The target is a bacterial (2Fe-2S) ferredoxin domain-containing protein.

Target sequence: MATVNDDINLAQAAPVTTAPLQRHVFVCTGKSCQANNSQAVLETFWAQLAERGLLYGKRGQMDGTVIVTTCGSIGLCQCGPAVLVYPDGVWYYNVQPDDVAEIADSHLVNNQPVQRLLARHLPLPV

Starting nanobody, numbered sequentially along the chain: QVQLVESGGGLVQAGASLRLSCAASGSTSGYSLLIMGWYRQAPGKQRELVAAIRSESGTPNYADSVKGRFTISRDRAKNMVYLQMNSLKPEDTAVYYCNFLYGDDYDPDFSWGQGTQVTVSS

Predicted complex (target, then binder):
Amino acid sequence: MATVNDDINLAQAAPVTTAPLQRHVFVCTGKSCQANNSQAVLETFWAQLAERGLLYGKRGQMDGTVIVTTCGSIGLCQCGPAVLVYPDGVWYYNVQPDDVAEIADSHLVNNQPVQRLLARHLPLPV
Amino acid sequence: QVQLVESGGGLVQAGASLRLSCAASGSTSGYSLLIMGWYRQAPGKQRELVAAIRSESGTPNYADSVKGRFTISRDRAKNMVYLQMNSLKPEDTAVYYCNFLYGDDYDPDFSWGQGTQVTVSS
């Protein structure tokens, strides 16, 4: 029985593959979202999730359950900054730095999406 | 890459005070310092956030277990962060680690210190 060490080698090379992630937050940094201050939103997500022990740090630097990355434009940029939360399938619009704490506490901790910012909800069928 | 060195730990009696310091050295090209913080890890437990301070604004955040007893501060010019620990309890016994969070346009990156032991005896 030939054993491929890909799981062991993959986990060593990319600790994210075995991290206990619950959510992936995407902050759109397309041109219109950057014009609407998306970089400040991104940095606020990093800081405030780190403060709550929620932020995943690449290569295992932090053990949080939420990874936060950028994404390109998804068509919401004129109503941006846009933020997507997966696997929930929640799309937020008009997200400002001051909104991040509410998203973190209400949605990421307590599973209650922030309705006033909700643009779309596309959950996978169960 | 940034190197972090903690100092100020030790063995103290319950009710005593300690002040931890963390000094950063090295260089960061293209990264902005966002947060300076203190974490601790007691034997058999997971590492937990104790206090963090936003580099630019100086806004602090504290774990509930230390609010009112611990104070975080920073010196932006010297890239220093401090933790004043008052009214220490045996439950505060842990290795305390300094952590700095940096970001560029795309990625966060963290630097950790090696840790300093704080032991509080009853």

All structures and binding outcomes here are computed predictions, and none has been checked by experiment.

The first design makes two substitutions in the binder's CDR3, Asp104Asn and Asp105Glu. Asp104 has a backbone hydrogen bond to target Gln39, while Asp105 only grazes target Gln39, Leu42 and Thr70. The pair is predicted to bind far better and becomes the working design. The new residues make the same contacts as the old, so the contacts do not explain the gain, and neither substitution can be credited alone.

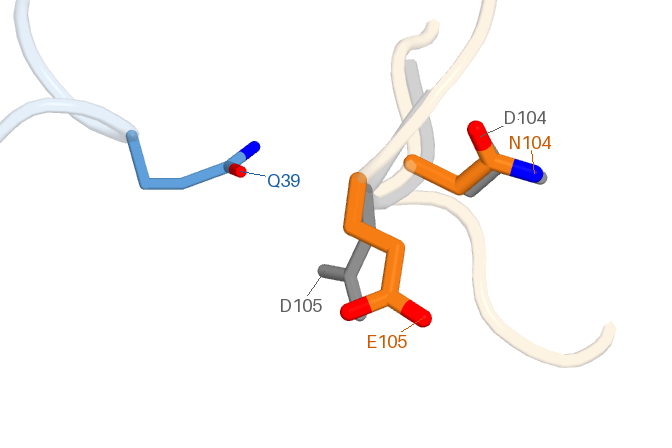
Asp104Asn and Asp105Glu near target Gln39, with old side chains gray, new ones orange and target residues blue. In every panel, a dashed line is a polar contact in that particular model; only those that persist from model to model count as bonds in the text.

Leu101Tyr and Asp107Asn alter two CDR3 contacts: Leu101 rests against target Trp46, and Asp107 forms a salt bridge with target Lys58. By the score, this design is far inferior to the working design. It cannot be placed reliably on the target. A bulkier, more polar side chain at 101 or the missing charge at 107 could be responsible.

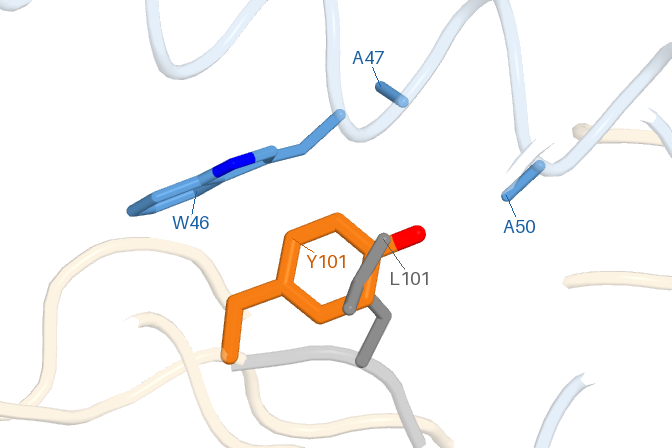
Leu101Tyr beside target Trp46, Ala47 and Ala50.

Arg54Tyr replaces a CDR2 residue lying against target Ala47, and Asp107Pro replaces the partner of target Lys58. Predicted binding is far worse, and no dependable binding mode emerges. Proline cannot form the salt bridge and may distort the loop, though the tyrosine could also contribute.

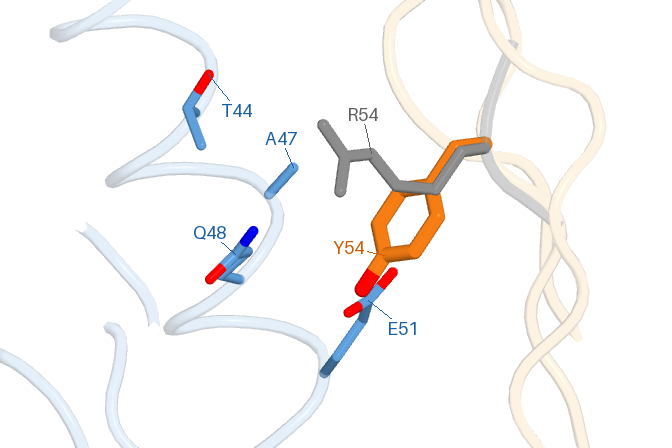
Arg54Tyr laid onto the working design's pose, with target Thr44, Ala47, Gln48 and Glu51.

Tyr106Asp changes a CDR3 residue that brushes target Trp46 and Thr70, while Asp107Glu lengthens the acid paired with target Lys58. This design is predicted to bind worse. Both positions keep their contacts, including the salt bridge, but binder Arg54 leaves target Ala47. The added charge or longer acid may shift the binder a little.

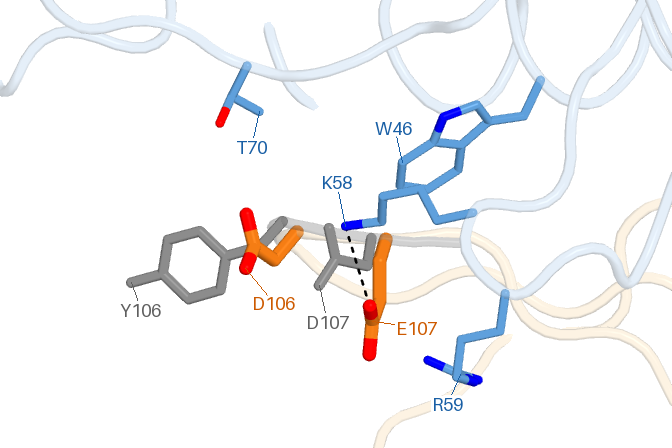
Tyr106Asp and Asp107Glu with target Trp46, Lys58, Arg59 and Thr70.

In the next design, Asn61Gly removes a CDR2 side chain in faint contact with target Glu51, and Leu101Phe enlarges the residue against target Trp46. The result is inferior by the score. Gly61 has no lasting contact, whereas Phe101 reaches target Ala50 and Leu55 as well as Trp46. Meanwhile binder Ile35, Tyr39 and Arg54 lose target Glu51, Met62 and Ala47, respectively. The larger ring may gain local contacts by propping the surrounding surfaces apart.

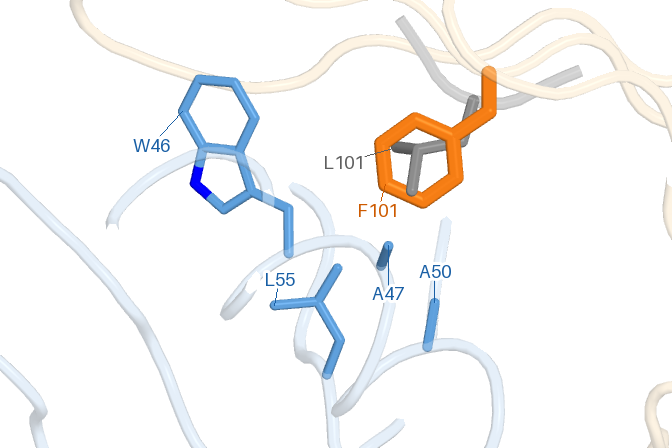
Leu101Phe among target Trp46, Ala47, Ala50 and Leu55.

Arg54Leu and Leu101Tyr change the residues that sit on target Ala47 and Trp46, respectively. The combination is predicted to bind far worse, and its position on the target is uncertain. Every design with an aromatic ring at 101 has lost ground, which suggests limited room there, although each carries a second substitution.

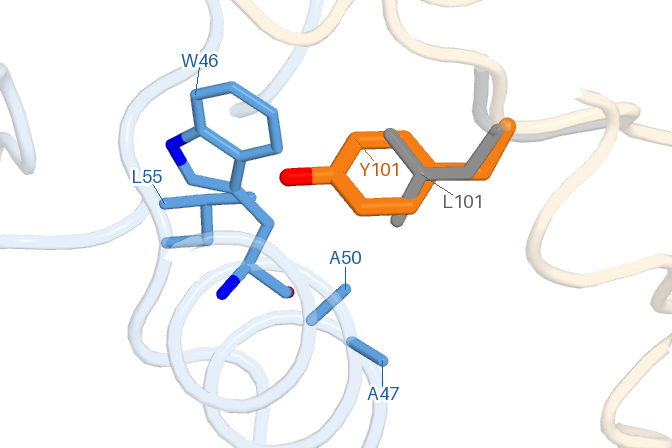
Leu101Tyr overlaid on the working design's pose, with target Trp46, Ala47, Ala50 and Leu55.

Leu34Asn puts a polar group where CDR1 leans on target Glu43 and Trp46, and Asn104Gly trims the residue with the backbone hydrogen bond to target Gln39. The design is far inferior by the score. Asn34 makes no persistent contact, and Gly104 only skims target Gln39 and Trp46. Binder Ser32 and Leu33 pick up target Glu43 and Trp46, but binder Ile35 and Arg54 lose packing contacts, and Phe110 loses its backbone hydrogen bond to target Gln61. Lost hydrophobic contact and a looser CDR3 are both plausible causes.

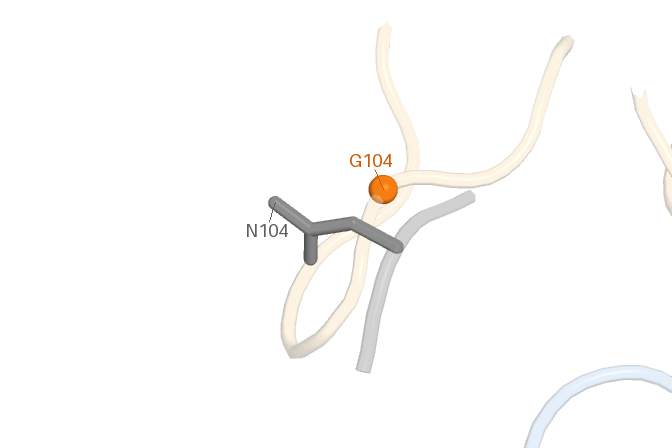
Asn104Gly, with no target residue near enough to draw.

Leu34Ile swaps in an isomer against target Glu43 and Trp46, and Tyr106Thr shrinks a residue in light contact with target Trp46 and Thr70. Predicted binding is about the same, so the working design stays. Ile34 keeps both contacts, Thr106 additionally grazes target Leu42, and binder Arg47 gains a salt bridge with target Asp63. Position 34 appears to accept a similar aliphatic group, and the ring at 106 seems dispensable.

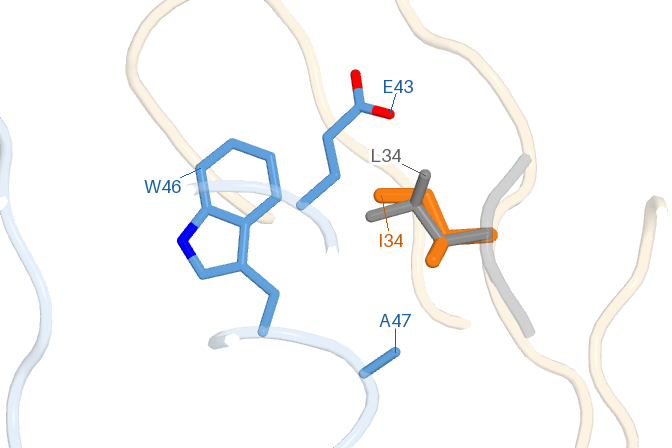
Leu34Ile next to target Glu43, Trp46 and Ala47.

Asn61His comes paired with Phe110Leu. Asn61 just reaches target Glu51, whereas Phe110 in CDR3 nestles among target Leu55, Gly57, Gln61 and Met62 and has a backbone hydrogen bond to Gln61. The design is predicted to bind far worse, with no trustworthy placement. Leucine may fill that patch less fully than the flat ring does, though the histidine's effect cannot be separated out.

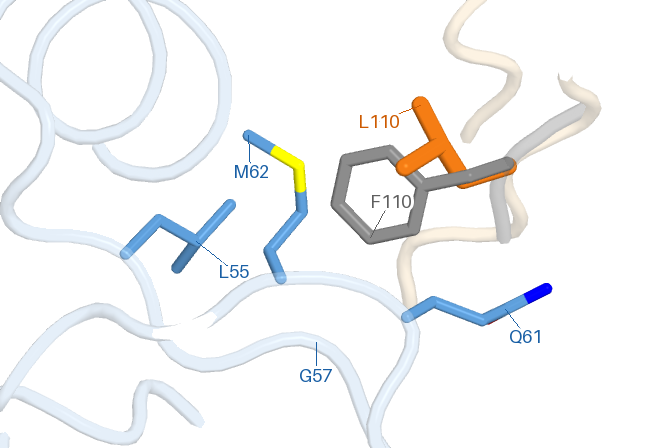
Phe110Leu laid onto the working design's pose, with target Leu55, Gly57, Gln61 and Met62.

Leu34Phe brings a ring to the contact with target Glu43 and Trp46, and Tyr106Phe removes a hydroxyl from the residue skirting target Trp46 and Thr70. By the score, the pair is far inferior. Both positions retain their contacts and Phe106 also brushes target Leu42, but binder Arg54 loses target Ala47 and binder Phe110 loses its hydrogen bond to target Gln61. Extra bulk at 34 may unsettle distant parts of the interface.

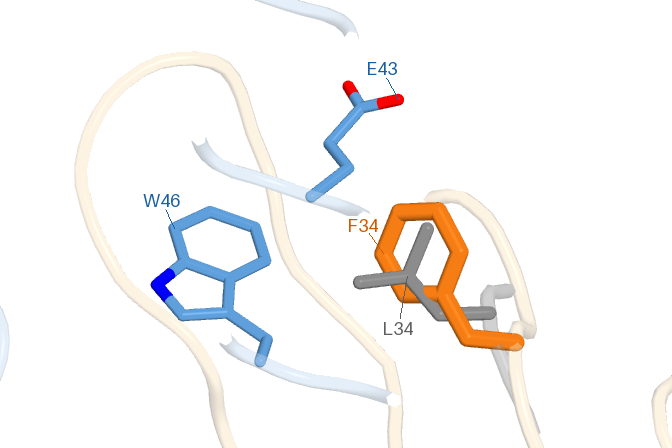
Leu34Phe against target Glu43 and Trp46.

Glu105Asp restores the starting residue at a position loosely touching target Gln39, Leu42 and Thr70, and comes with Tyr106Phe near target Trp46 and Thr70. Predicted binding is worse. The light contacts persist, while binder Arg54 parts from target Ala47. This fits a benefit from glutamate at 105, but the accompanying substitution leaves that unproven.

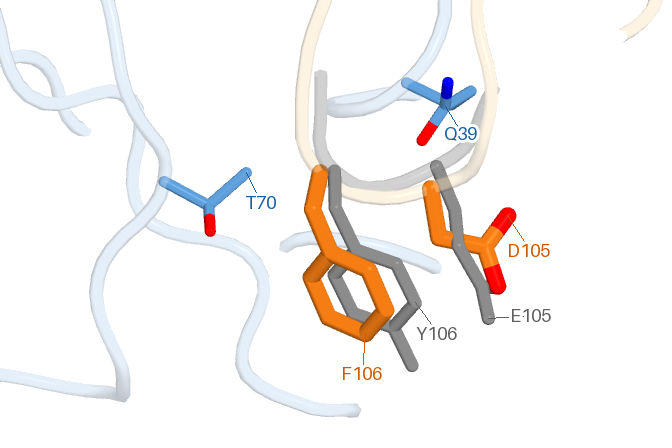
Glu105Asp and Tyr106Phe with target Gln39 and Thr70.

Leu34Met places a more flexible chain by target Glu43 and Trp46, and Phe110His changes the ring on the patch around target Leu55 and Met62. This design is predicted to bind far worse, and the modelled complex is too uncertain to read contacts from. The smaller, more polar histidine probably suits that patch poorly, although methionine may share the blame.

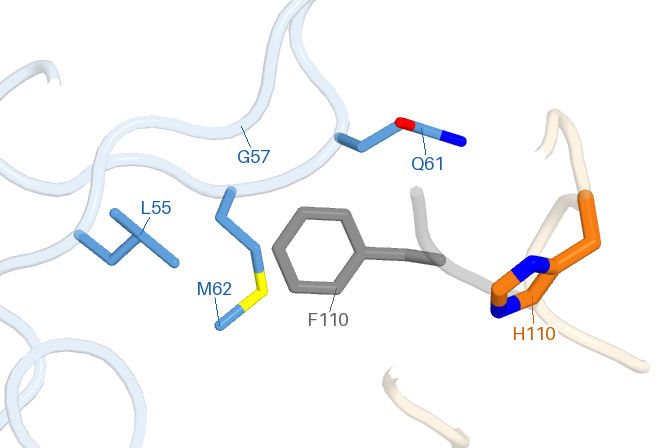
Phe110His superimposed on the working design's pose, with target Leu55, Gly57, Gln61 and Met62.

Ile35Val shortens a CDR1 residue touching target Ala47 and Glu51, while Phe110Gln puts an amide in place of the ring by target Leu55 and Met62. The outcome is far inferior by the score, with no reliable arrangement of the two proteins. Both substitutions remove nonpolar surface, which may account for the loss.

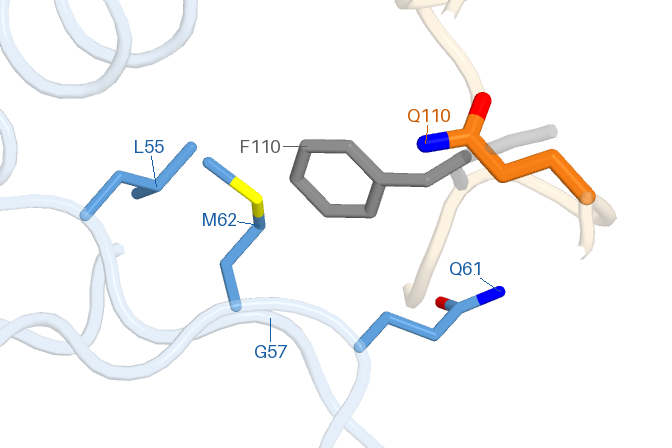
Phe110Gln laid onto the working design's pose, with target Leu55, Gly57, Gln61 and Met62.

Tyr106Arg and Phe110Val change, respectively, the glancing contact with target Trp46 and Thr70 and the broad contact with target Leu55, Gly57, Gln61 and Met62. The design is predicted to bind worse. Arg106 stays peripheral, and Val110 reaches only Gln61 and Met62, without the hydrogen bond. Binder framework residues Tyr39 and Trp112 lose their packing with target Met62, and binder Arg54 loses target Ala47. The phenylalanine may therefore help seat its neighbours too.

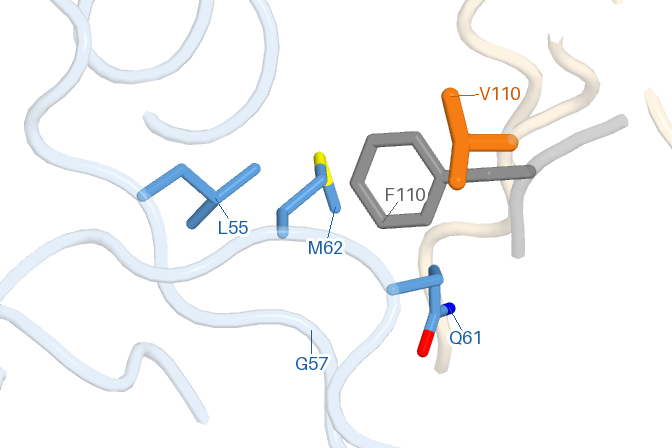
Phe110Val with target Leu55, Gly57, Gln61 and Met62.

Tyr106Leu and Phe110Leu turn two rings into leucines, one at the fringe of target Trp46 and Thr70, the other on the target's Leu55 and Met62 patch. Predicted binding is far worse, and the binder finds no convincing placement. Hydrophobicity alone seems insufficient at 110, though the contacts do not explain why the leucine designs fare worse than the valine one.

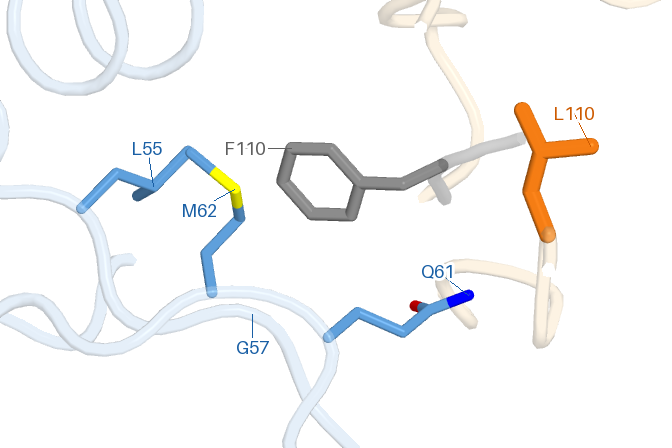
Phe110Leu overlaid on the working design's pose, with target Leu55, Gly57, Gln61 and Met62.

Leu34Phe, facing target Glu43 and Trp46, is next combined with Asp109Val. Asp109 in CDR3 forms a salt bridge with target Arg59 and a hydrogen bond to target Gln61. The design is inferior by the score. Phe34 keeps both neighbours, but Val109 merely grazes Gln61. Losing those polar bonds is a likely cost, and the ring at 34 may be another.

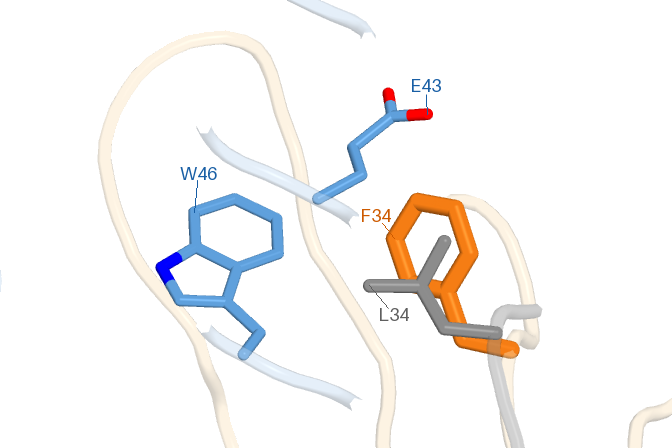
Leu34Phe beside target Glu43 and Trp46.

Asn104Leu replaces the residue hydrogen-bonded to target Gln39, and Tyr106Arg the one brushing target Trp46 and Thr70. Together they are predicted to bind worse. Leu104 only skims target Trp46, and Arg106 settles against target Thr70. Binder Glu105 takes over the backbone bond to target Gln39, and binder Asn61 bonds to the backbone of target Glu51, a residue that binder Ile35 no longer packs against. With gains and losses mixed, the contacts give no clear cause.

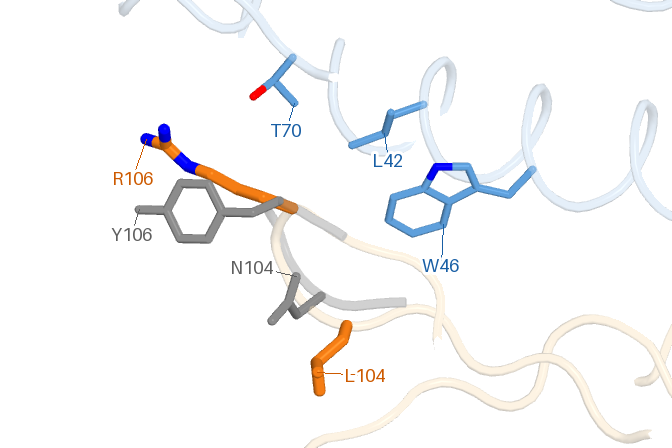
Asn104Leu and Tyr106Arg with target Leu42, Trp46 and Thr70.

Ser32Lys and Ile35Leu both lie in CDR1, where Ser32 has no stable contact and Ile35 rests on target Ala47 and Glu51. This design is superior by the score and becomes the working design. Lys32 forms a salt bridge with target Glu43, while Leu35 keeps only Glu51. The new charge pair is a plausible source of the gain, but neither substitution is tested alone.

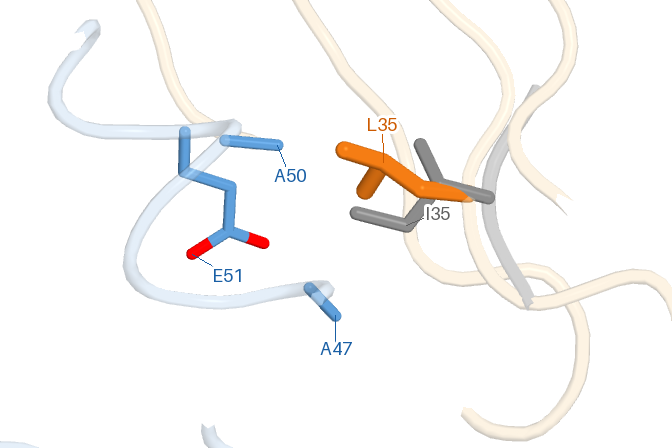
Ile35Leu near target Ala47, Ala50 and Glu51.

The best design overall carries Ser32Lys, Ile35Leu, Asp104Asn and Asp105Glu. It is predicted to bind far better than the starting nanobody, and its interface is modelled with confidence.

Final sequence: QVQLVESGGGLVQAGASLRLSCAASGSTSGYKLLLMGWYRQAPGKQRELVAAIRSESGTPNYADSVKGRFTISRDRAKNMVYLQMNSLKPEDTAVYYCNFLYGNEYDPDFSWGQGTQVTVSS

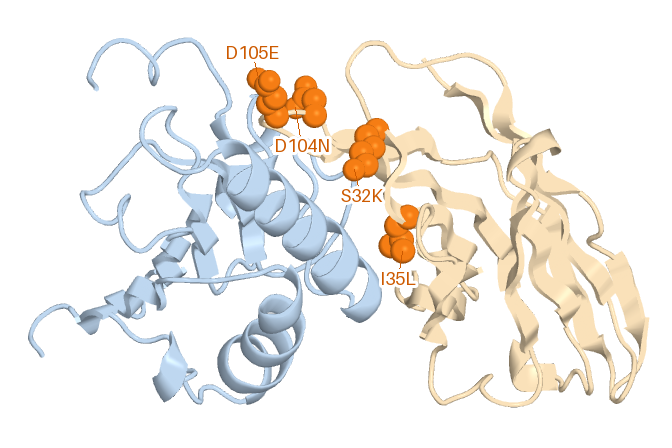
The final complex, with the target pale blue, the binder pale orange and side chains that differ from the start as orange spheres.

The predictions favor a binder that covers two largely nonpolar areas with closely fitting side chains. Binder Leu34, Leu101 and Pro108 gather around target Trp46, with medium aliphatic residues preferred at 34 and 101. Binder Phe110 covers target Leu55, Gly57, Gln61 and Met62, supported by framework Tyr39 and Trp112. Along the target helix, binder Arg54 meets Ala47, and binder Leu35, Leu49 and Asn61 meet Glu51.

Around these areas, the favored designs match the target's polar groups: lysine at 32 for target Glu43, aspartate at 107 for target Lys58, aspartate at 109 for target Gln61, and asparagine at 104 with glutamate at 105 near target Gln39. Position 106 accepts tyrosine or threonine.

The predictions argue against replacing Phe110, putting aromatic rings at 34 or 101, making 34 polar, or removing the acids at 107 and 109. Because every design changes two residues, these preferences are inferred from paired substitutions. A new local contact is not enough to improve predicted binding, particularly when packing is lost elsewhere.